# Pairing a minibinder with the edge of a beta sandwich

An exposed beta strand poses two chemical problems at once. Its backbone offers hydrogen bonds to a well-aligned partner, while the surrounding side chains mix greasy surface with charge. Here the strand belongs to an LtfC/p132/Gp6 beta-sandwich domain-containing protein from Nymbaxtervirinae.

Target sequence: MMNTSRSWNPEIPWRGLTIYKGQDIDIAFRLRLAQRDDDGRIIARVLWTPPDGTTAYFEAYGKGHAPIQIPCNLDGSQVSTHIERTVLDTIDNGDEFWLWIKTPDTTNGNPKPMTRGPVTRVDPPSA

Starting 65-residue minibinder: MKITIEDKDGKEEDFDKEIKFLLKLFAKSKKKELNITKNSTYLNEKGDLEMEKTIRYHFKKEEKQ

This is the structural model for those sequences.
């Protein structure tokens, strides 16, 4: 296995995602990696553009349904997706969402997680 | 109707209260669409990866096709 100088850290950020019934969402992540000096101090956080050929997808899964996988668009340092309400409404409270990335340097073909967290589903007031 | 909420280092619970309040106002209004944008930034535990997250929520009141 190979790490680059910009290897991404296995300590995956744990952050929640709140969703509401009957909505579409757009989700985007802009990515930066730390630059360190010889003493290990962070001297900058620089926009990280994944290598050409990188793919990414959003995944939601939990008990009671099949995993939902939605491809993401990559544009420079930004990873984004749009999720329609017909799909989003099938995600349950307490499911987990994951954002996966697969770069060409992952020669074994396995995607790597970028972030994950619990889904909180909140019904809107009646209207 | 378009509303932007910025939440650096934010926690989802604070955002949830704001959204619930806005949805209550939206439900009583005559508006047909509500778009809410939330921006937040977080780091992994080692500080090597910064992720600036933007979520745009699109609510519509009616109908269907």
């Amino acid at each position: 296995m190979m790490n680059t100088s910009r290897s991404w850290n296995p300590e995956i950020p744990w952050r929640g995602l709140t969703i509401y019934k009957g909505q579409d969402i757009d989700i985007a992540f802009r990515l930066r990696l730390a630059q360190r000096d010889d003493d290990g101090r962070i001297i900058a956080r620089v926009l990280w553009t994944p290598p050409d050929g990188t793919t990414a997808y959003f995944e939601a899964y939990g008990k009671g349904h099949a995993p939902i996988q939605i491809p993401c668009n990559l544009d420079g340092s930004q990873v984004s997706t749009h999720i329609e309400r017909t799909v989003l409404d099938t995600i349950d409270n307490g499911d987990e969402f994951w954002l996966w990335i697969k770069t060409p340097d992952t020669t074994n073909g396995n995607p790597k997680p970028m972030t994950r967290g619990p889904v909180t589903r909140v019904d809107p007031p009646s209207a | 109707m378009k509303i932007t909420i910025e939440d650096k280092d934010g926690k989802e619970e604070d955002f949830d209260k704001e959204i619930k309040f806005l949805l209550k106002l939206f439900a009583k209004s005559k508006k047909k669409e509500l778009n809410i944008t939330k921006n937040s930034t977080y780091l992994n535990e080692k500080g090597d990866l910064e992720m600036e997250k933007t979520i745009r929520y699109h609510f519509k009141k009616e109908e269907k096709q």

All structures and binding outcomes here come from a prediction model, and none is measured. The binder's third strand pairs with the target's edge, flanked by its second strand, a connecting loop and a helix. Each mutant is built on and compared with the baseline, the best design so far.

## The paired strand and its neighbors

What does Asp48→Tyr do in the binder's loop? It is predicted to be damaging. The backbone still pairs with target Ala34, but neutral tyrosine cannot keep the salt bridge to target Arg36. Nearby loop contacts also rearrange, so charge may be only part of the cause.

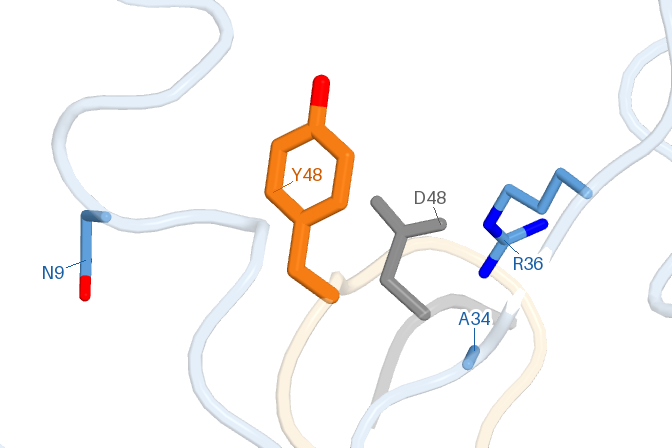
Asp48→Tyr near target Ala34 and Arg36, with the old side chain gray, the new one orange and target residues blue. The close-ups each come from a single predicted structure, whose polar contacts are dashed; a bond that most other predictions lack is treated as absent in the text.

How does the third strand respond to Glu50→Val/Tyr57→Leu/His58→Val? The set is predicted to be tolerated, and the baseline stays. A salt bridge to target Arg32 and hydrogen bonds to target Thr18 and Asp26 disappear. Backbone pairing survives, however, and a new salt bridge from binder Arg56 to target Asp26 may compensate.

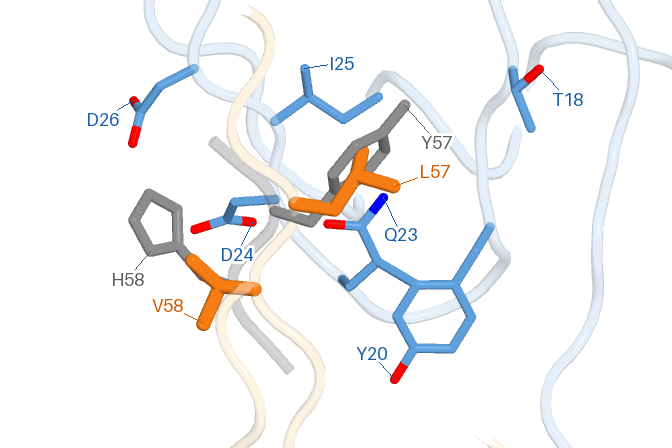
Tyr57→Leu and His58→Val with target Thr18, Tyr20, Ile25 and Asp26.

What about Leu43→Met/Glu52→Met/Tyr57→Lys, across both strands? This is a far poorer predicted binder. The original residues touch target Arg45, Arg32 and Tyr20, respectively, but the mutant cannot be placed reliably, leaving no new contacts to interpret.

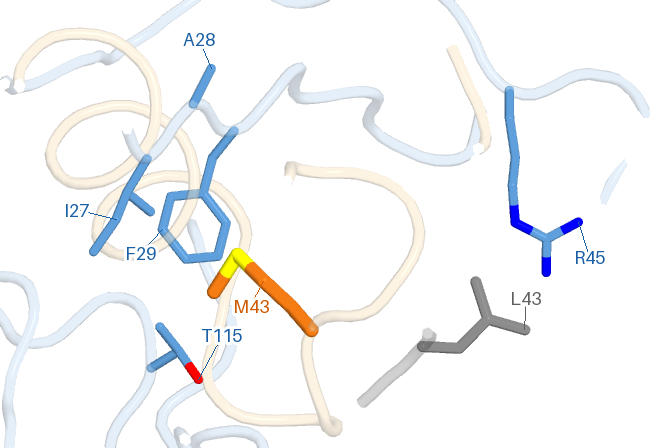
Leu43→Met, laid onto the earlier design's pose, with target Phe29, Arg45 and Thr115.

How does Tyr42→Phe/Leu43→Lys/Lys53→Arg fare on the same strands? It is predicted to be advantageous and becomes the baseline. Phe42 gives up a hydrogen bond to target Thr115 but adds packing against target Trp14. Arg53 keeps the bond to the target's Gly16 backbone and also reaches its Ile27. The extra packing may outweigh putting Lys43 beside the target's positive Arg45 and losing the salt bridge to its Arg36.

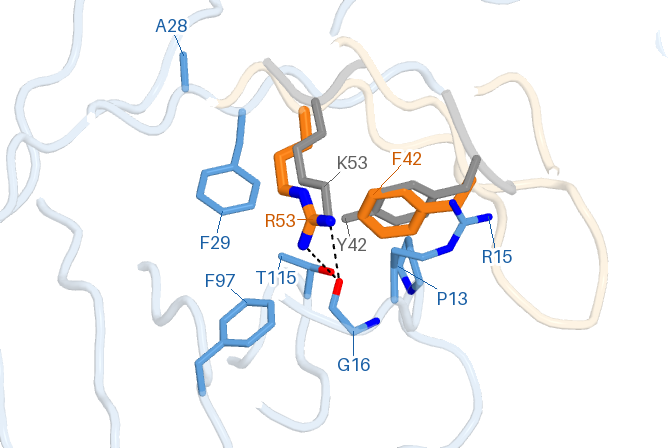
Lys53→Arg and Tyr42→Phe with target Pro13, Arg15, Gly16 and Phe29.

What follows from Lys46→Tyr/Arg53→Leu/Tyr57→Ile, in the loop and third strand? The result is a much poorer predicted binder, with no dependable bound structure. Leucine and isoleucine cannot reproduce the side-chain hydrogen bonds to the target's backbone at Gly16 and Thr18, which may contribute.

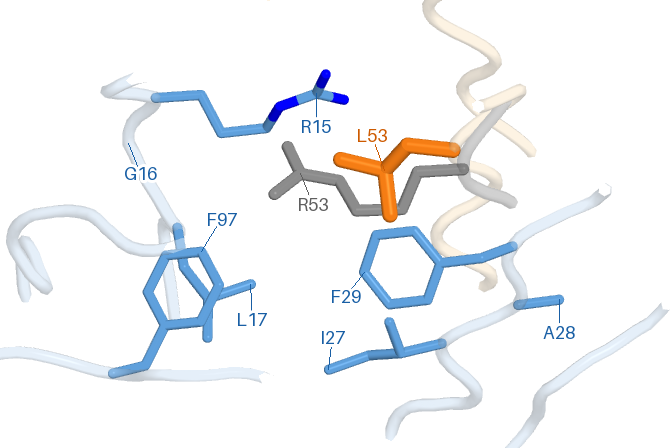
Arg53→Leu with target Gly16, Ile27 and Phe29.

Does Arg56→Lys matter on the third strand? It is predicted to be tolerated, but is not kept. This position pairs with target Asp26 through its backbone, and lysine preserves both that bond and the positive charge while adding some packing there.

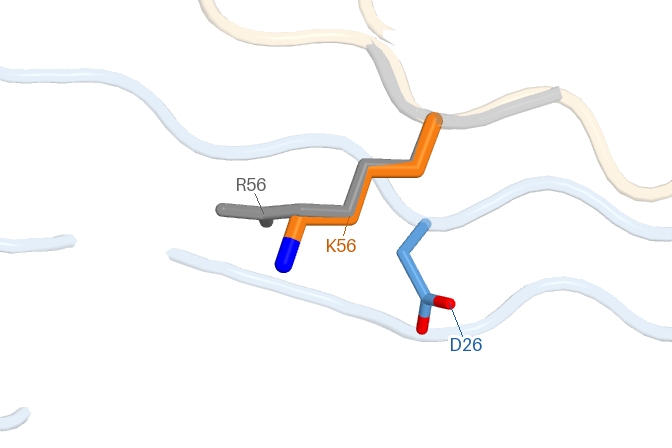
Arg56→Lys beside target Asp26.

## The helix, strands and loop

What happens with Ala27→Glu in the helix? Predicted binding is about the same, so alanine stays. It rests against the target's terminal Ala127, whereas glutamate finds no lasting partner, suggesting that this peripheral contact matters little.

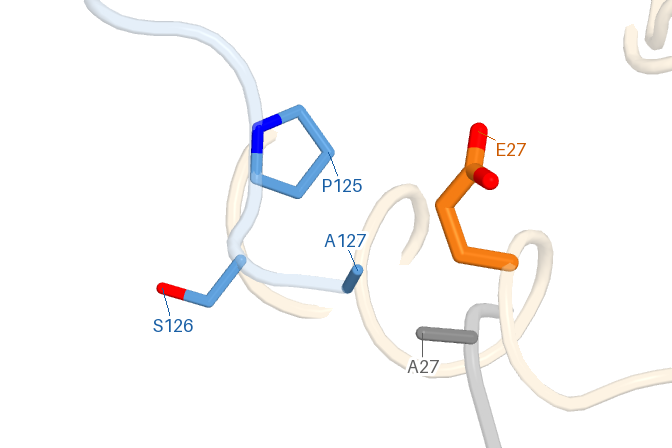
Ala27→Glu near target Pro125, Ser126 and Ala127.

How do the loop and third strand take Asn44→Asp/Met51→Tyr/His58→Ile? The combination is predicted to be damaging. Asp44 trades a hydrogen bond to the target's Glu11 backbone for a negative charge near that same acid, and Ile58 loses the bond to target Asp26. Tyr51 gains one to target Thr115, apparently without making up the difference.

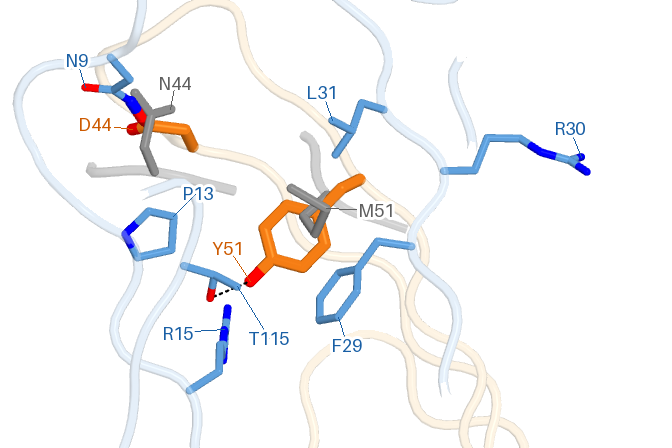
Met51→Tyr and Asn44→Asp with target Pro13, Phe29, Leu31 and Thr115.

What does trimming a helix side chain with Ile19→Val do? It gives a better predicted binder and a new baseline. Both residues lie against target Tyr20, while binder Ile55 shifts from target Leu17 toward Ile27. The smaller side chain may let the binder settle differently, though the contacts offer no clear explanation.

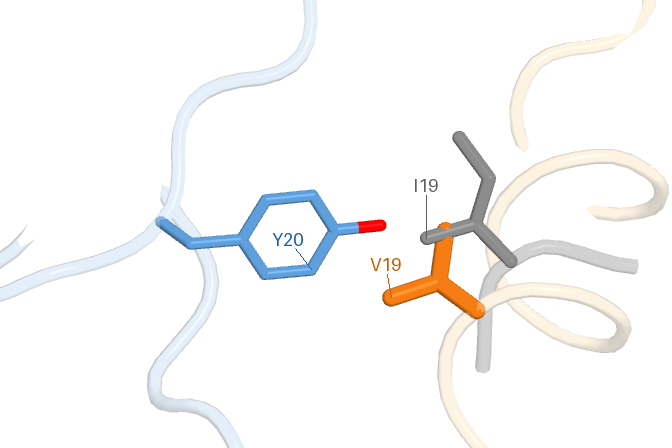
Ile19→Val beside target Tyr20.

And Val19→Thr/Ser40→Ile/Lys46→Asn, spanning helix, second strand and loop? This mutant is a poorer predicted binder, even though Ile40 leans on target Arg15 and Asn46 hydrogen-bonds to target Glu11, residues their predecessors only graze. Thr19 still meets target Tyr20. Its greater polarity, or contacts lost elsewhere with target Trp14 and Arg30, could account for the decline.

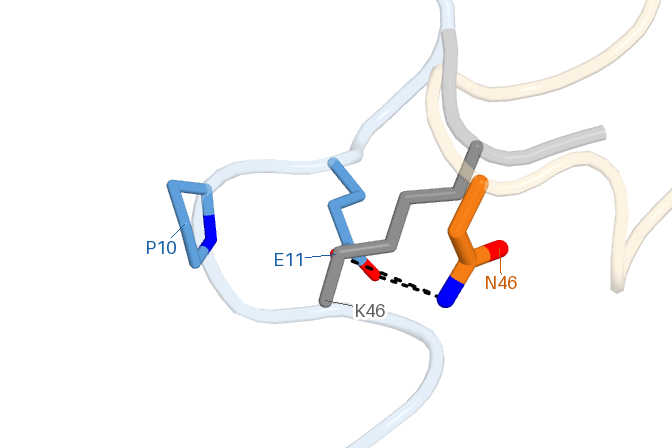
Lys46→Asn with target Pro10 and Glu11.

What comes of Leu49→Tyr at the start of the third strand? The ring is predicted to be tolerated, and leucine remains in the baseline. Tyrosine keeps the packing against target Pro13 and Leu31 and extends to Leu33, so there seems to be room for bulk but little reward.

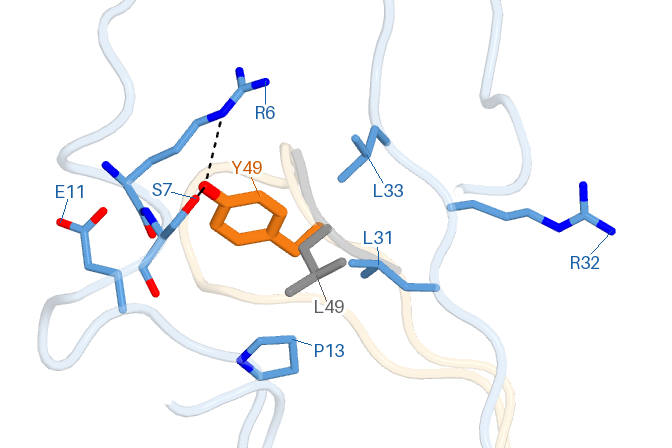
Leu49→Tyr with target Pro13, Leu31 and Leu33.

Where does Val19→Leu/Lys43→Glu/Ile55→Leu lead, in the helix and both strands? It is predicted to be damaging. Glu43 turns a like-charge pairing with target Arg45 into a salt bridge, but Leu19 leaves target Tyr20 for Val122, and Leu55 exchanges target Ile25 for Leu17. Binder Asp7 and Asp16 also lose their bonds to target Arg15 and Tyr20. The rearrangement may cost more than the new charge pair earns.

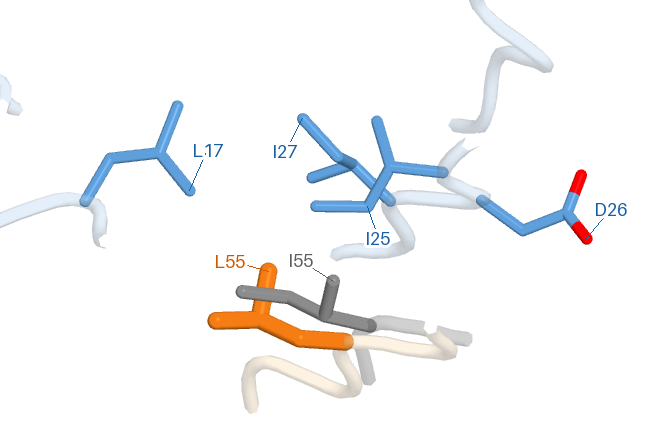
Ile55→Leu with target Leu17, Ile25 and Ile27.

What is the effect of Met51→Ile/Ile55→Thr, both on the third strand? The pair is predicted to be advantageous and is carried forward. Each residue touches less: Ile51 lets go of target Phe29 while holding Pro13, Leu31 and Thr115, and Thr55 keeps only target Ile25. Elsewhere, binder Glu12 reaches target Leu17, and binder Arg53 adds a bond to the target's Arg15 backbone. Both replacements are beta-branched, a shape that suits strands, and together they may help their neighbors fit.

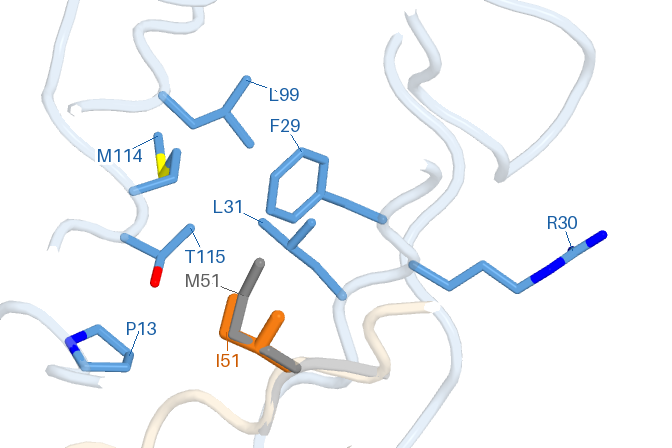
Met51→Ile with target Pro13, Phe29, Leu31 and Thr115.

## Side chains facing the target's backbone

How does Glu12→Lys/Asn44→Asp/Tyr57→Phe play out across helix, loop and third strand? It is predicted to be severely damaging. The original side chains all hydrogen-bond to the target's backbone, Glu12 and Tyr57 at its Thr18 and Asn44 at its Glu11. Those bonds vanish although Phe57 retains the ring packing, and their combined loss is a plausible cause.

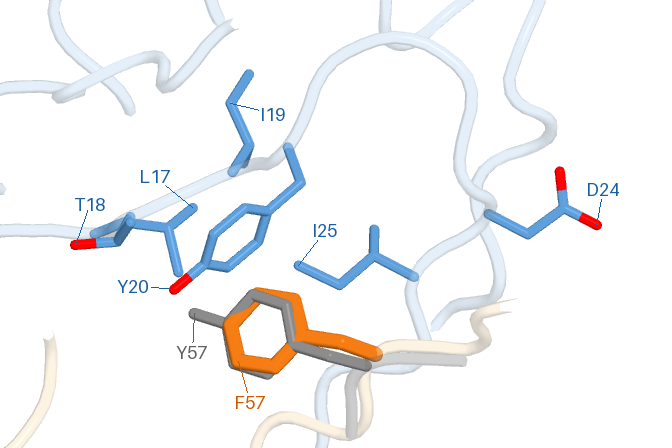
Tyr57→Phe with target Thr18, Tyr20 and Ile25.

What about Arg53→Lys/Tyr57→Phe, confined to the third strand? This too is a far poorer predicted binder. Lys53 still bonds to target Gly16 but loses the target's Arg15 backbone, Leu17 and Ile27. Phe57 lacks the hydroxyl that bonds to target Thr18. Preserving charge and aromaticity appears insufficient when both positions change.

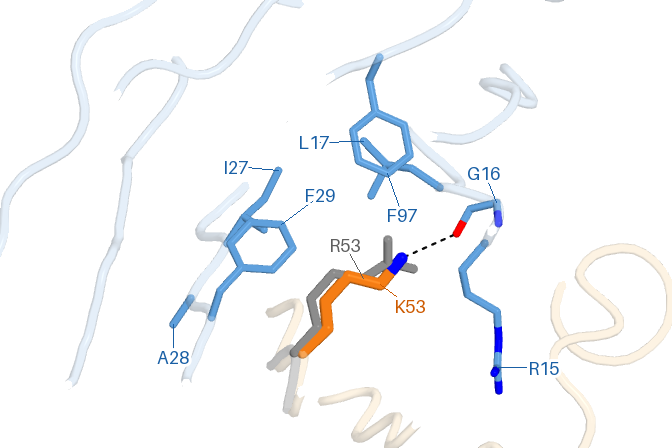
Arg53→Lys with target Arg15, Gly16, Leu17, Ile27 and Phe29.

## Around the connecting loop

What does Lys43→Glu/Asp48→Trp/Arg56→Tyr do to the loop and its flanking strands? It is predicted to be highly damaging. Trp48 replaces the salt bridge to target Arg36 with packing, Glu43 loses touch with target Arg45, and Tyr56 rests on target Asp26. The whole binder shifts and its Glu12 loses contacts, so the cause is hard to localize.

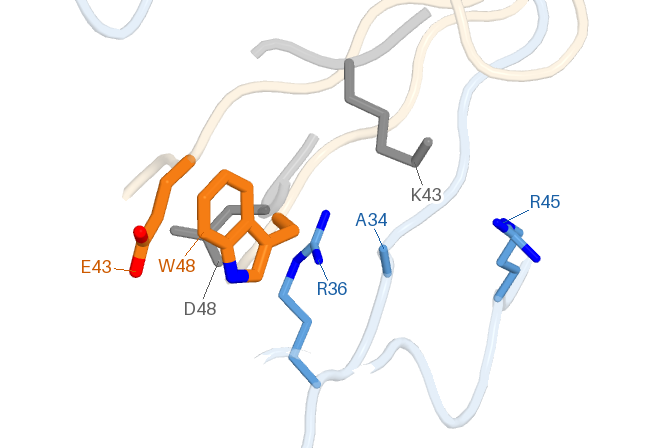
Asp48→Trp and Lys43→Glu with target Ala34, Arg36 and Arg45.

How does the loop respond to Gly47→Tyr? This single mutation makes a much poorer predicted binder. Glycine's backbone bonds to target Arg45, whereas tyrosine lies against target Lys112, Pro113 and Met114, and binder Asn44 moves there too. Glycine permits turn shapes that other residues resist, so replacing it probably redirects the loop.

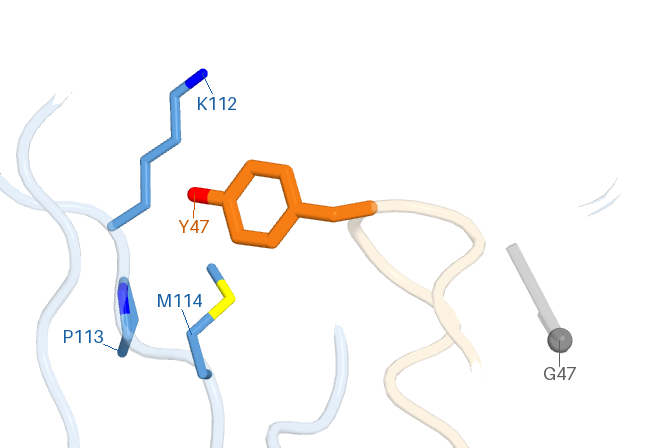
Gly47→Tyr, with the old binder laid onto the new pose, near target Lys112, Pro113 and Met114.

## What this target wants

The best design carries Ile19→Val/Tyr42→Phe/Leu43→Lys/Met51→Ile/Lys53→Arg/Ile55→Thr. It is a far better predicted binder than the starting design, with a confidently modelled interface.

Final sequence: MKITIEDKDGKEEDFDKEVKFLLKLFAKSKKKELNITKNSTFKNEKGDLEIERTTRYHFKKEEKQ

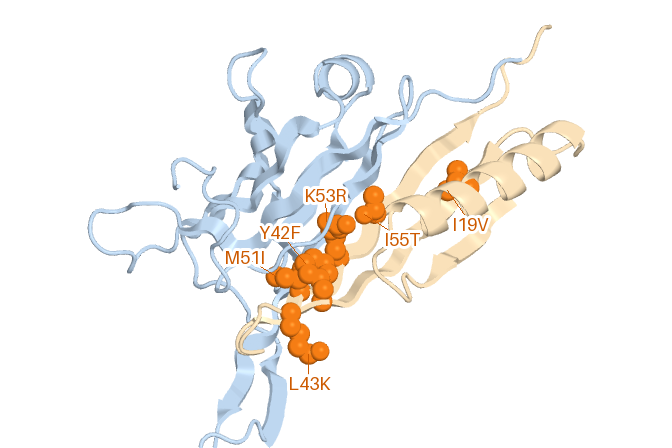
The final complex, with the target pale blue, the binder pale orange and side chains that differ from the start as orange spheres.

The predictions favor a binder whose backbone, at alternating positions from 48 to 56, pairs with the target from Ala34 back to Asp26. Hydrophobic side chains support that pairing: binder Phe42 on target Pro13 and Trp14, binder Ile51 on target Leu31, and a small binder Val19 on target Tyr20. Of the retained mutations, only the valine shows its predicted benefit alone.

They also favor side chains that hydrogen-bond to the target's backbone, namely binder Glu12, Asn44, Arg53 and Tyr57. That evidence comes from combined mutations, and one early mutant tolerates leucine at 57. Binder positions 27, 49 and 56 each accept the single substitution tried.

The predictions argue against bulk at binder Gly47, aromatic rings in place of Asp48, and removing several of those hydrogen-bonding side chains together. An added contact or salt bridge is no guarantee of better predicted binding when the rest of the interface moves.